Interviewer: The target is the CheW protein from Gloeothece: MSVLSSPIKTNQGQERFILAKLEEVTLFFPSNLVTEILIIETSQLLPLPFYPQGILGCIQHRGQIIPLVSLSHLLLGKPRLGKEKLKVVRLSQNTGNLKGIGIVVDQLLGSQGSDQIPPELKKTGNLPNHSPITVNQEKMWLFQPLVLSEELWQPQHWQLSVS

The starting minibinder is: NKEVEKAQKAINKLDDLLDSSEDIDEEDDEEKSFSTKFKKALKRFLKDDDQNSPYFSKEYTEEQLEEIKKEILKELEKFLENN

Predicted complex (target, then binder):
Amino acid sequence: MSVLSSPIKTNQGQERFILAKLEEVTLFFPSNLVTEILIIETSQLLPLPFYPQGILGCIQHRGQIIPLVSLSHLLLGKPRLGKEKLKVVRLSQNTGNLKGIGIVVDQLLGSQGSDQIPPELKKTGNLPNHSPITVNQEKMWLFQPLVLSEELWQPQHWQLSVS
Amino acid sequence: NKEVEKAQKAINKLDDLLDSSEDIDEEDDEEKSFSTKFKKALKRFLKDDDQNSPYFSKEYTEEQLEEIKKEILKELEKFLENN
């Protein structure tokens, strides 16, 4: 307990965020909610159109089936279309019922410490089911483990693609 | 009949992959995890049981069902080739 060398306790008090972009929204993922970042070819996706449009389908990664969720549907109500690569933020067990799924984003922007996060954004961390806020004319969203509605994960009728 | 055989092989391969991709929530979290519910739903979809399947409307014509099966085959073959 005495200090012969500075204890390395900054990890307990240090909170970092992984930043991503979805259209005009900057997303902030607390790093303890993320297990890994994946960049995959869209051709690796098994599309599953019998889920609501927020569920793109699944991929296989190192022997595991990972469901992919379109964050544009969750935040913006817009379907995600047409990219050759998918950038995926895979959620950790600290997200509870969301553990193990992959969140699809447009860009990965790196990481920042808690002292670099706008205070207005940190205040939203106590609100359930929150929307993006505007800080200095930029839309921002602090990702939280939310209780998703049952309809997000429930399959519906198989729908034929219109091609 | 080759198209039916191809579809069954692709379905069997995905079912095997789902089995090996166990949701090992040893604490019985399977009712709560989205990933677990998703995999269970996908396994049920893969069963060849039209009357118990929540994914096929009984109002589909046979032509619509054949088109759905062709779409499934295309997507499953791509998925298995790319994974």

Designer: All the structures and binding effects we discuss are computed predictions, not measurements.

Interviewer: What does the first trial, E59F/I72L, do?

Designer: It gives a better predicted binder and becomes the running best. Loop residue E59 has no steady contact, whereas phenylalanine rests against target P155 and Q156. In helix 3, position 72 switches from target W158 to L46. Added nonpolar contact may outweigh binder Y55's lost backbone hydrogen bond to target W158.

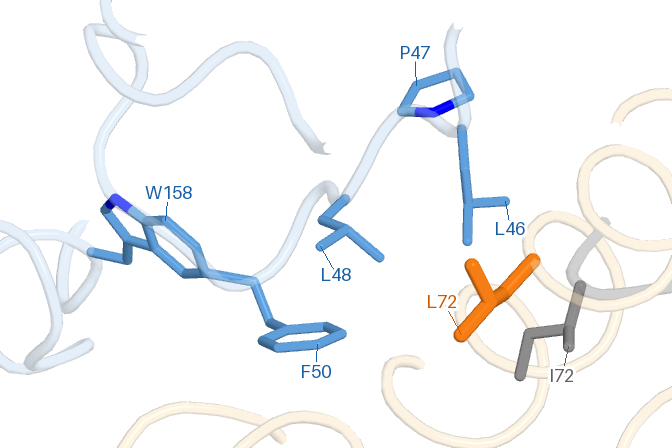
I72L near target L46 and W158, with the old side chain gray, the new orange and target residues blue. Each close-up shows one of several predicted models, with close polar atoms joined by dashes; only those that persist from model to model count as bonds in the text.

Interviewer: And L18E/S35N/L42F/F79L?

Designer: That is a much poorer predicted binder, with no reliable pose. The original residues touch target I65, P67, L48 and the patch around L46, respectively. Adding charge and reshaping side chains may spoil this largely nonpolar fit.

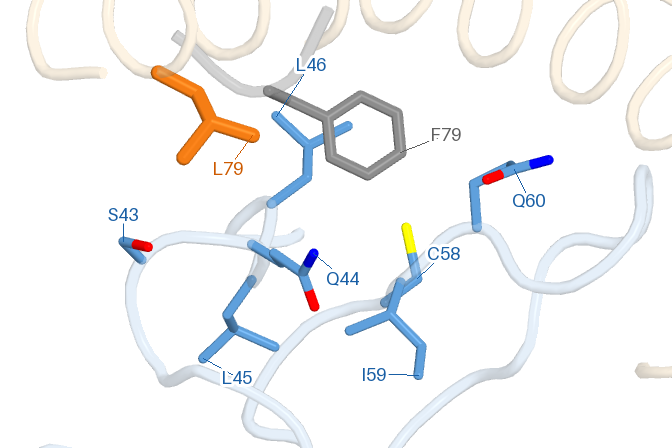
F79L near target L46, I59 and Q60.

Interviewer: What about F38Y/Q64Y?

Designer: Predicted binding is far weaker, and the placement is uncertain. Binder Q64 has no steady contact, but F38, in helix 2, nestles among target L48, Y51, C58 and P67. That pocket may not accommodate tyrosine's hydroxyl.

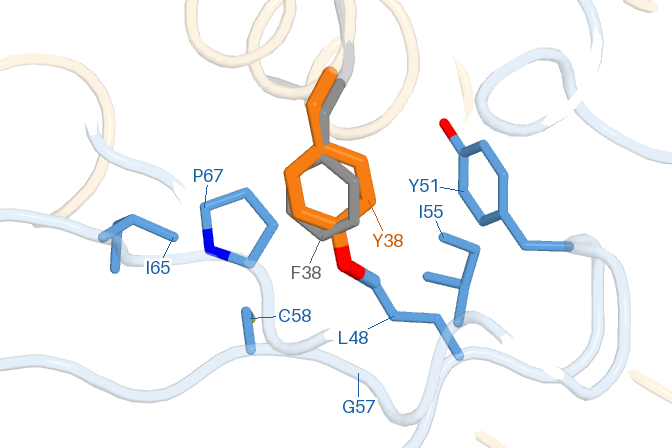
F38Y among target L48, Y51, C58 and P67.

Interviewer: How does E75H/F79H fare?

Designer: We expect a much weaker binder, without a dependable pose. Along helix 3, E75 touches target P47, and F79 covers target Q44, L46, I59 and Q60. Histidine's smaller, polar ring may replace phenylalanine poorly.

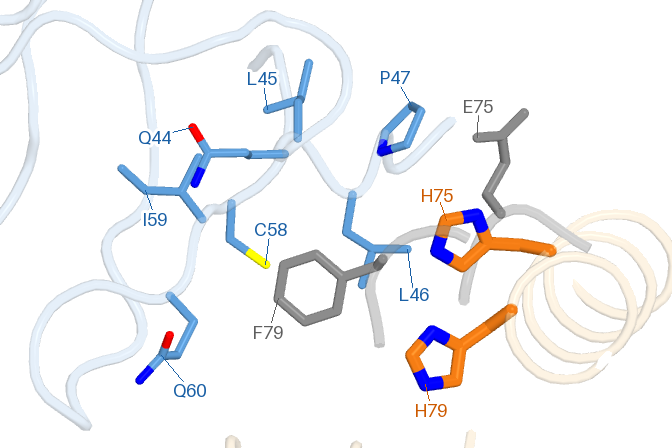
An overlay of E75H/F79H near target L46, P47 and I59.

Interviewer: And F45W/F79A?

Designer: It is predicted to bind far more weakly, with no clear placement. Tryptophan could crowd target F50, which F45 touches from helix 2, while alanine removes the ring covering target L46 and I59.

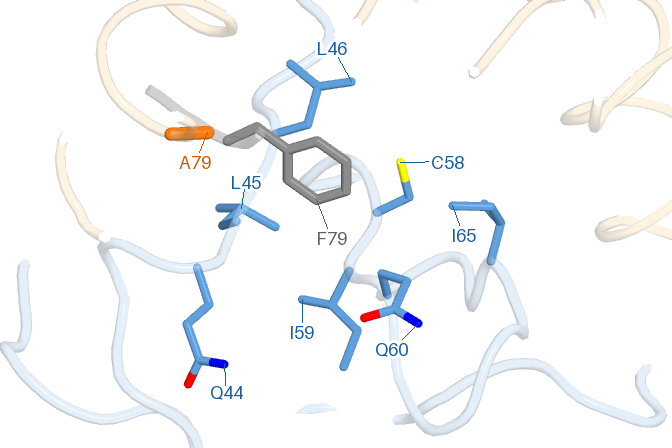
An overlay of F79A near target L46, I59 and Q60.

Interviewer: What happens with L18K/E31D/L76Y?

Designer: The result is a much poorer predicted binder whose pose is unresolved. L18 and L76 meet target I65 and L46, nonpolar partners that may suit leucine better than lysine or bulky tyrosine. Aspartate keeps loop position 31 negative, so possible repulsion from target E150 remains.

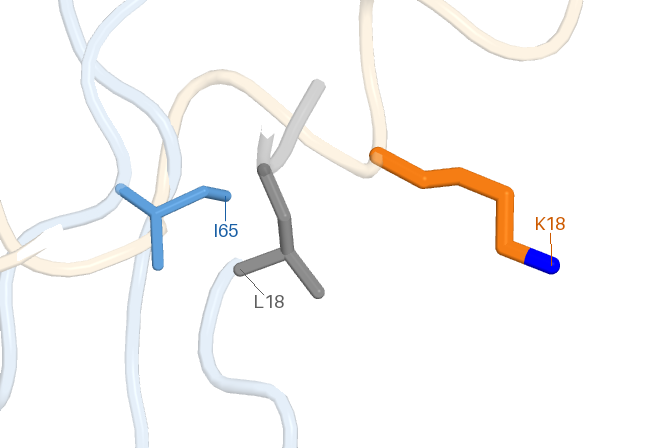
An overlay of L18K beside target I65.

Interviewer: Next is D25Y/D29G/K39Y.

Designer: This is predicted to bind more tightly and becomes the running best. In helix 1, D25 only grazes target K99, whereas tyrosine lies against K99 and G100 and hydrogen-bonds to target Q64. Y39 keeps lysine's contact with target I65 and adds a hydrogen bond to its backbone. Both tyrosines plausibly help by pairing a broad ring with a hydroxyl. Position 29 stays off the interface.

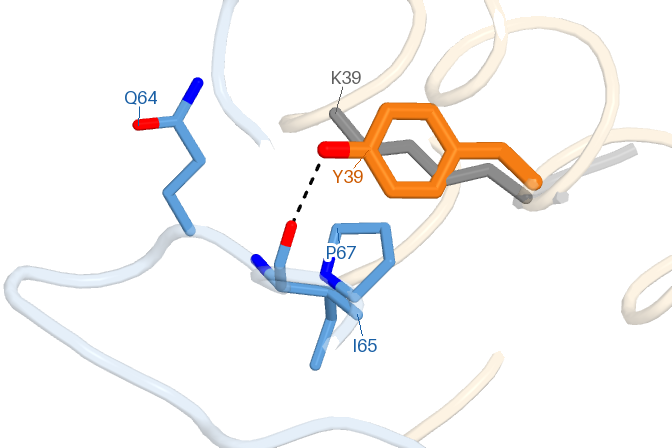
K39Y near target Q64, I65 and P67.

Interviewer: What about Y60F/F79M?

Designer: That is expected to be a far weaker binder, with no trustworthy pose. Phenylalanine lacks the hydroxyl for loop residue Y60's hydrogen bond to the target Q156 backbone, and flexible methionine replaces F79's flat ring. Every F79 replacement so far accompanies a large predicted loss, though always alongside other edits.

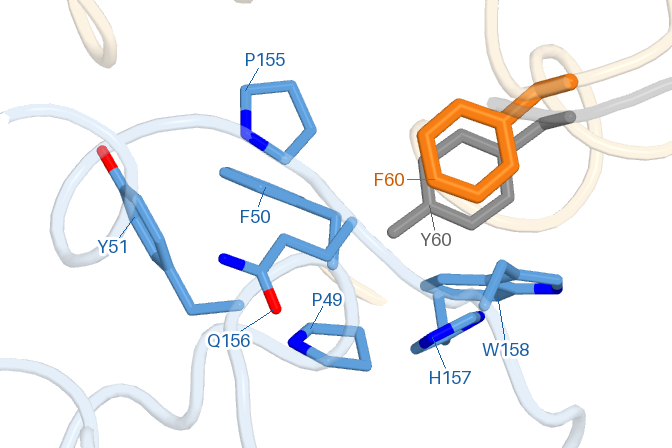
Y60F near target F50, Q156 and W158.

Interviewer: And L14R/F34L?

Designer: Predicted binding weakens sharply, leaving the pose uncertain. F34, at the start of helix 2, touches target I55, I101 and W153, while L14 skims target L46 and I65. Arginine may be unwelcome beside those nonpolar residues, but the two effects cannot be separated.

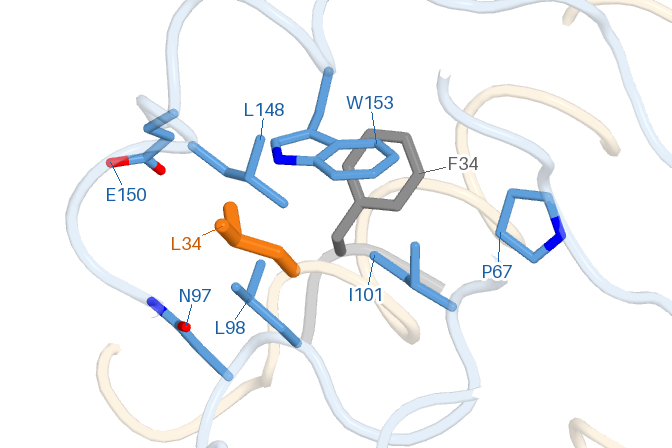
F34L near target N97, I101 and W153.

Interviewer: How about D28N/F38M/Y55F/Y60N?

Designer: It is a much poorer predicted binder, lacking a reliable placement. Asparagine removes the charge behind D28's salt bridge to target K99, and F38's pocket loses its ring. The loop tyrosines touching target P155 and Q156 also change, so several losses could add up.

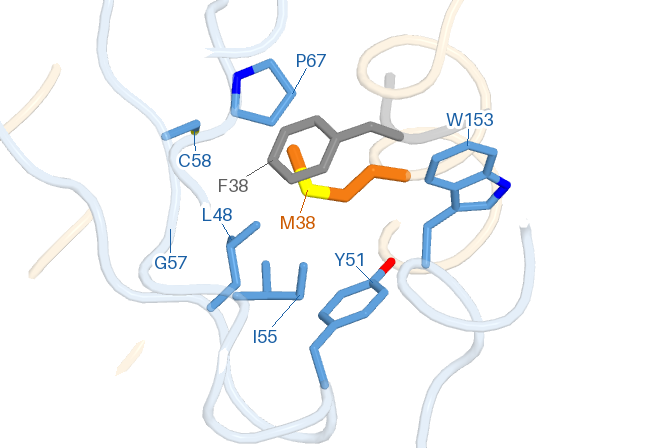
F38M among target L48, Y51, C58 and P67.

Interviewer: And K6A/F34D/K37E/L42V?

Designer: We expect a far weaker binder, with no settled pose. K37E turns a salt bridge with target E150 into likely repulsion, F34D brings charge to a nonpolar patch, and valine may fall short of target L48 and F50. K6 has no steady contact to lose.

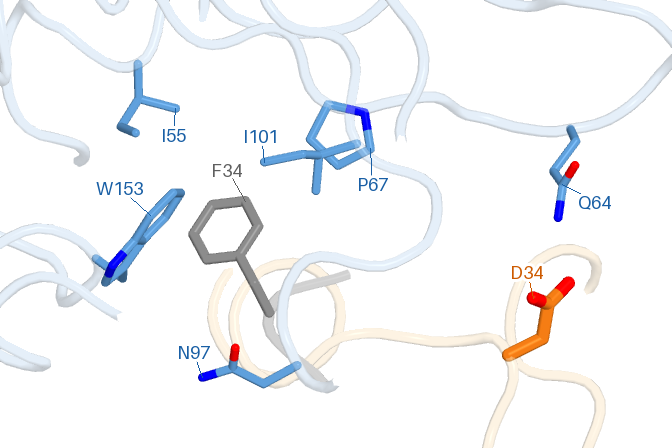
An overlay of F34D near target I55, I101 and W153.

Interviewer: What does K32G/A41I/Q64E do?

Designer: It yields a better predicted binder, our new running best. In helix 2, A41 hardly reaches target F50 and Y51, but isoleucine meets both, plus W158. Filling that aromatic corner is the likeliest explanation, since G32 only brushes target N97 and W153, and binder E64 has no steady contact.

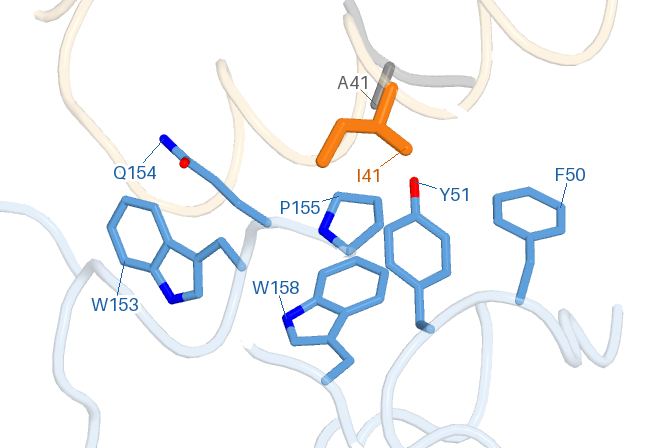
A41I near target F50, Y51 and W158.

Interviewer: And D28E/E30L/Q51P/E75K?

Designer: This is expected to be a stronger binder and takes over as the running best. D28 no longer holds a steady contact, but the longer glutamate forms a salt bridge with target K99. In the loop, L30 leans on that lysine, which E30 only grazes. K75 keeps the contact with target P47, and P51 stays clear. Enclosing target K99 may account for the gain.

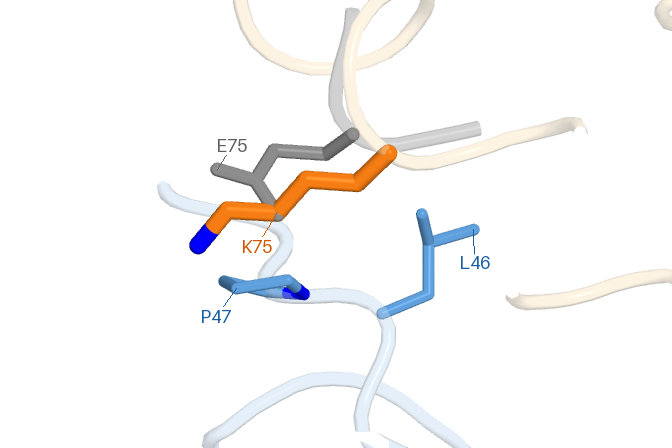
E75K beside target L46 and P47.

Interviewer: What about F45G/K75D/E81K?

Designer: It is predicted to bind much more weakly. Glycine gives up F45's contact with target F50 and may loosen helix 2, where F34 and F38 both lose target I55. D75 still touches target P47, and position 81 has no steady contact either way.

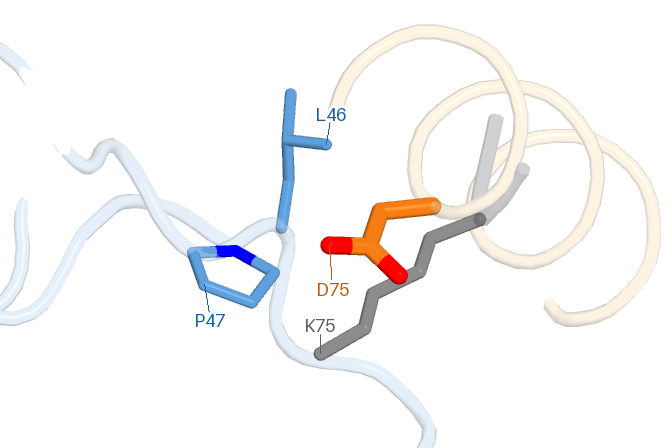
K75D beside target L46 and P47.

Interviewer: How does F34T/T36V fare?

Designer: Predicted binding is about the same, so the running best stands. Threonine loses target I55 and V69 but keeps L98, I101, W153 and the backbone hydrogen bond with N97. Position 36 stays off the interface. The ring at 34 appears dispensable here.

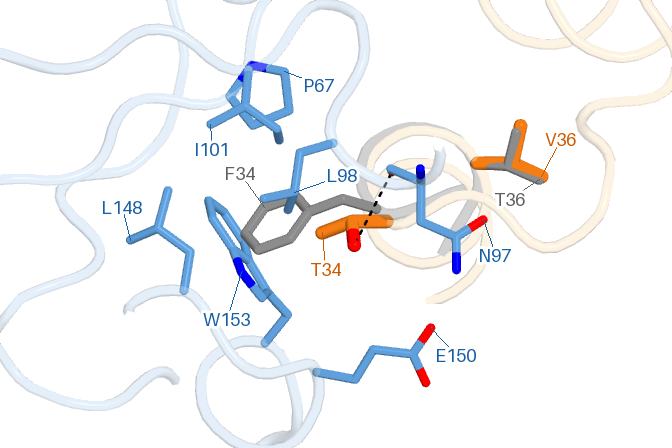
F34T/T36V with target N97, I101 and W153.

Interviewer: And L14F/F34T/S35A?

Designer: It is a comparable predicted binder and is not kept. F14 reaches target L46 and I65, which leucine only skims. T34 touches fewer residues but adds another hydrogen bond to the target N97 backbone, while A35 loosens serine's contact with target P67. Gains and losses may cancel.

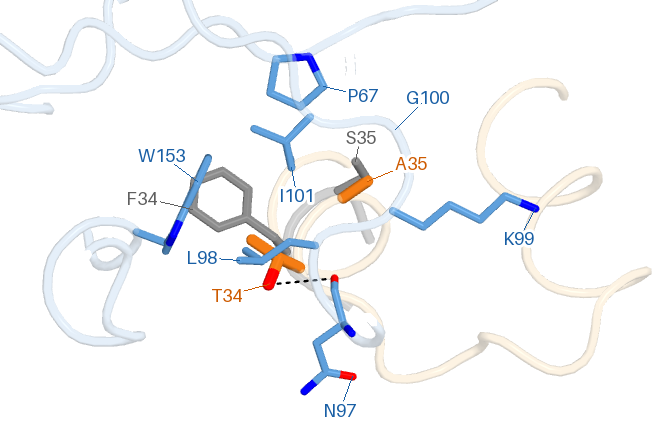
F34T/S35A near target P67, N97 and W153.

Interviewer: What happens with G32T/F56V/K75F/K78H?

Designer: We get a far poorer predicted binder. In the loop, valine loses F56's contact with target F50, and in helix 3, position 75 shifts from target P47 to L46. Positions 32 and 78 hardly engage before or after. Uncovering target F50 may matter, though the contacts don't fully explain so large a drop.

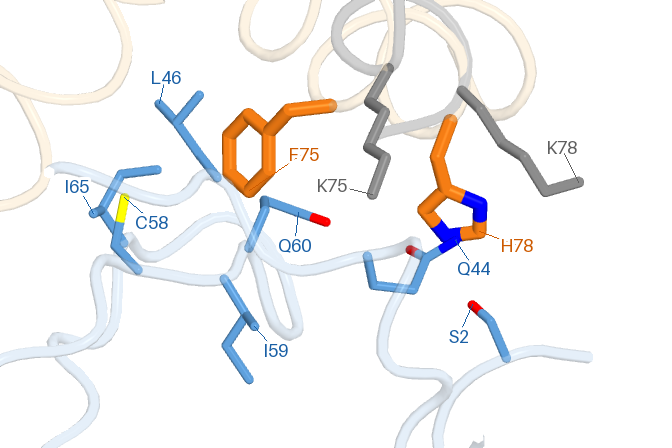
An overlay of K75F/K78H with target Q44, L46 and I59.

Interviewer: And D15L/L42I?

Designer: Expected binding is essentially unchanged, so neither edit is kept. Isoleucine retains target L48 but loses leucine's contact with target F50 and its backbone hydrogen bond to target Y51. Position 15 has no steady contact either way.

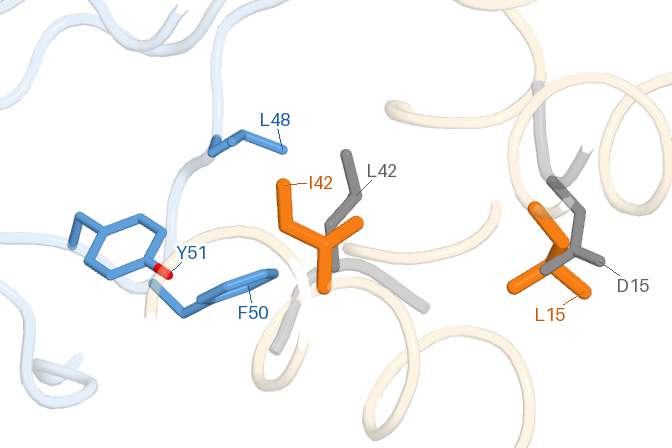
D15L/L42I with target L48, F50 and Y51.

Interviewer: Which design is best overall?

Designer: The one combining E59F/I72L, D25Y/D29G/K39Y, K32G/A41I/Q64E and D28E/E30L/Q51P/E75K. It is a far better predicted binder than the start, with a confidently modelled interface.

Its sequence is: NKEVEKAQKAINKLDDLLDSSEDIYEEEGLEGSFSTKFYKILKRFLKDDDPNSPYFSKFYTEEELEEIKKELLKKLEKFLENN

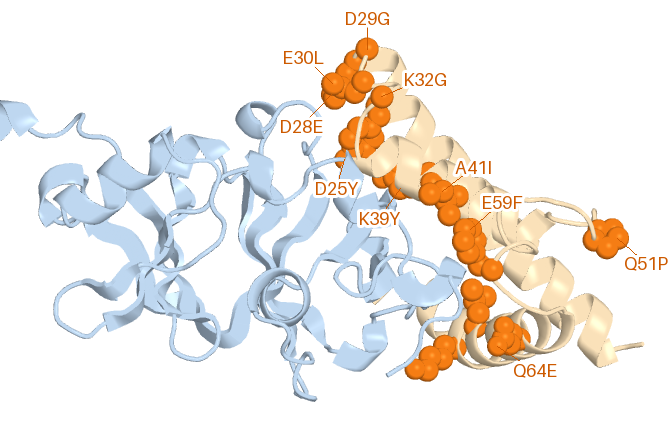
The final complex, with the target pale blue, the binder pale orange and changed side chains as orange spheres.

Interviewer: What does this target want from a binder?

Designer: The predictions favor a broad nonpolar face. Binder F38 fills the pocket around target L48, Y51 and P67, while F79 and L72 cover the target L46 patch. Binder I41, L42, F45, F56 and Y60 surround target F50, and F59 meets target W158. Binder L18 and Y39 flank target I65, with the tyrosine hydrogen-bonding to its backbone. Around target K99, the favored combination is tyrosine at binder position 25, glutamate at 28 and leucine at 30.

Binder position 34 tolerates threonine, which preserves the backbone bond to target N97, and 42 tolerates isoleucine. The predictions argue against replacing binder F38 or F79, stripping rings from around target F50, or placing charge at binder positions 14, 18 and 34. Because the edits come in groups, each of these preferences remains an inference.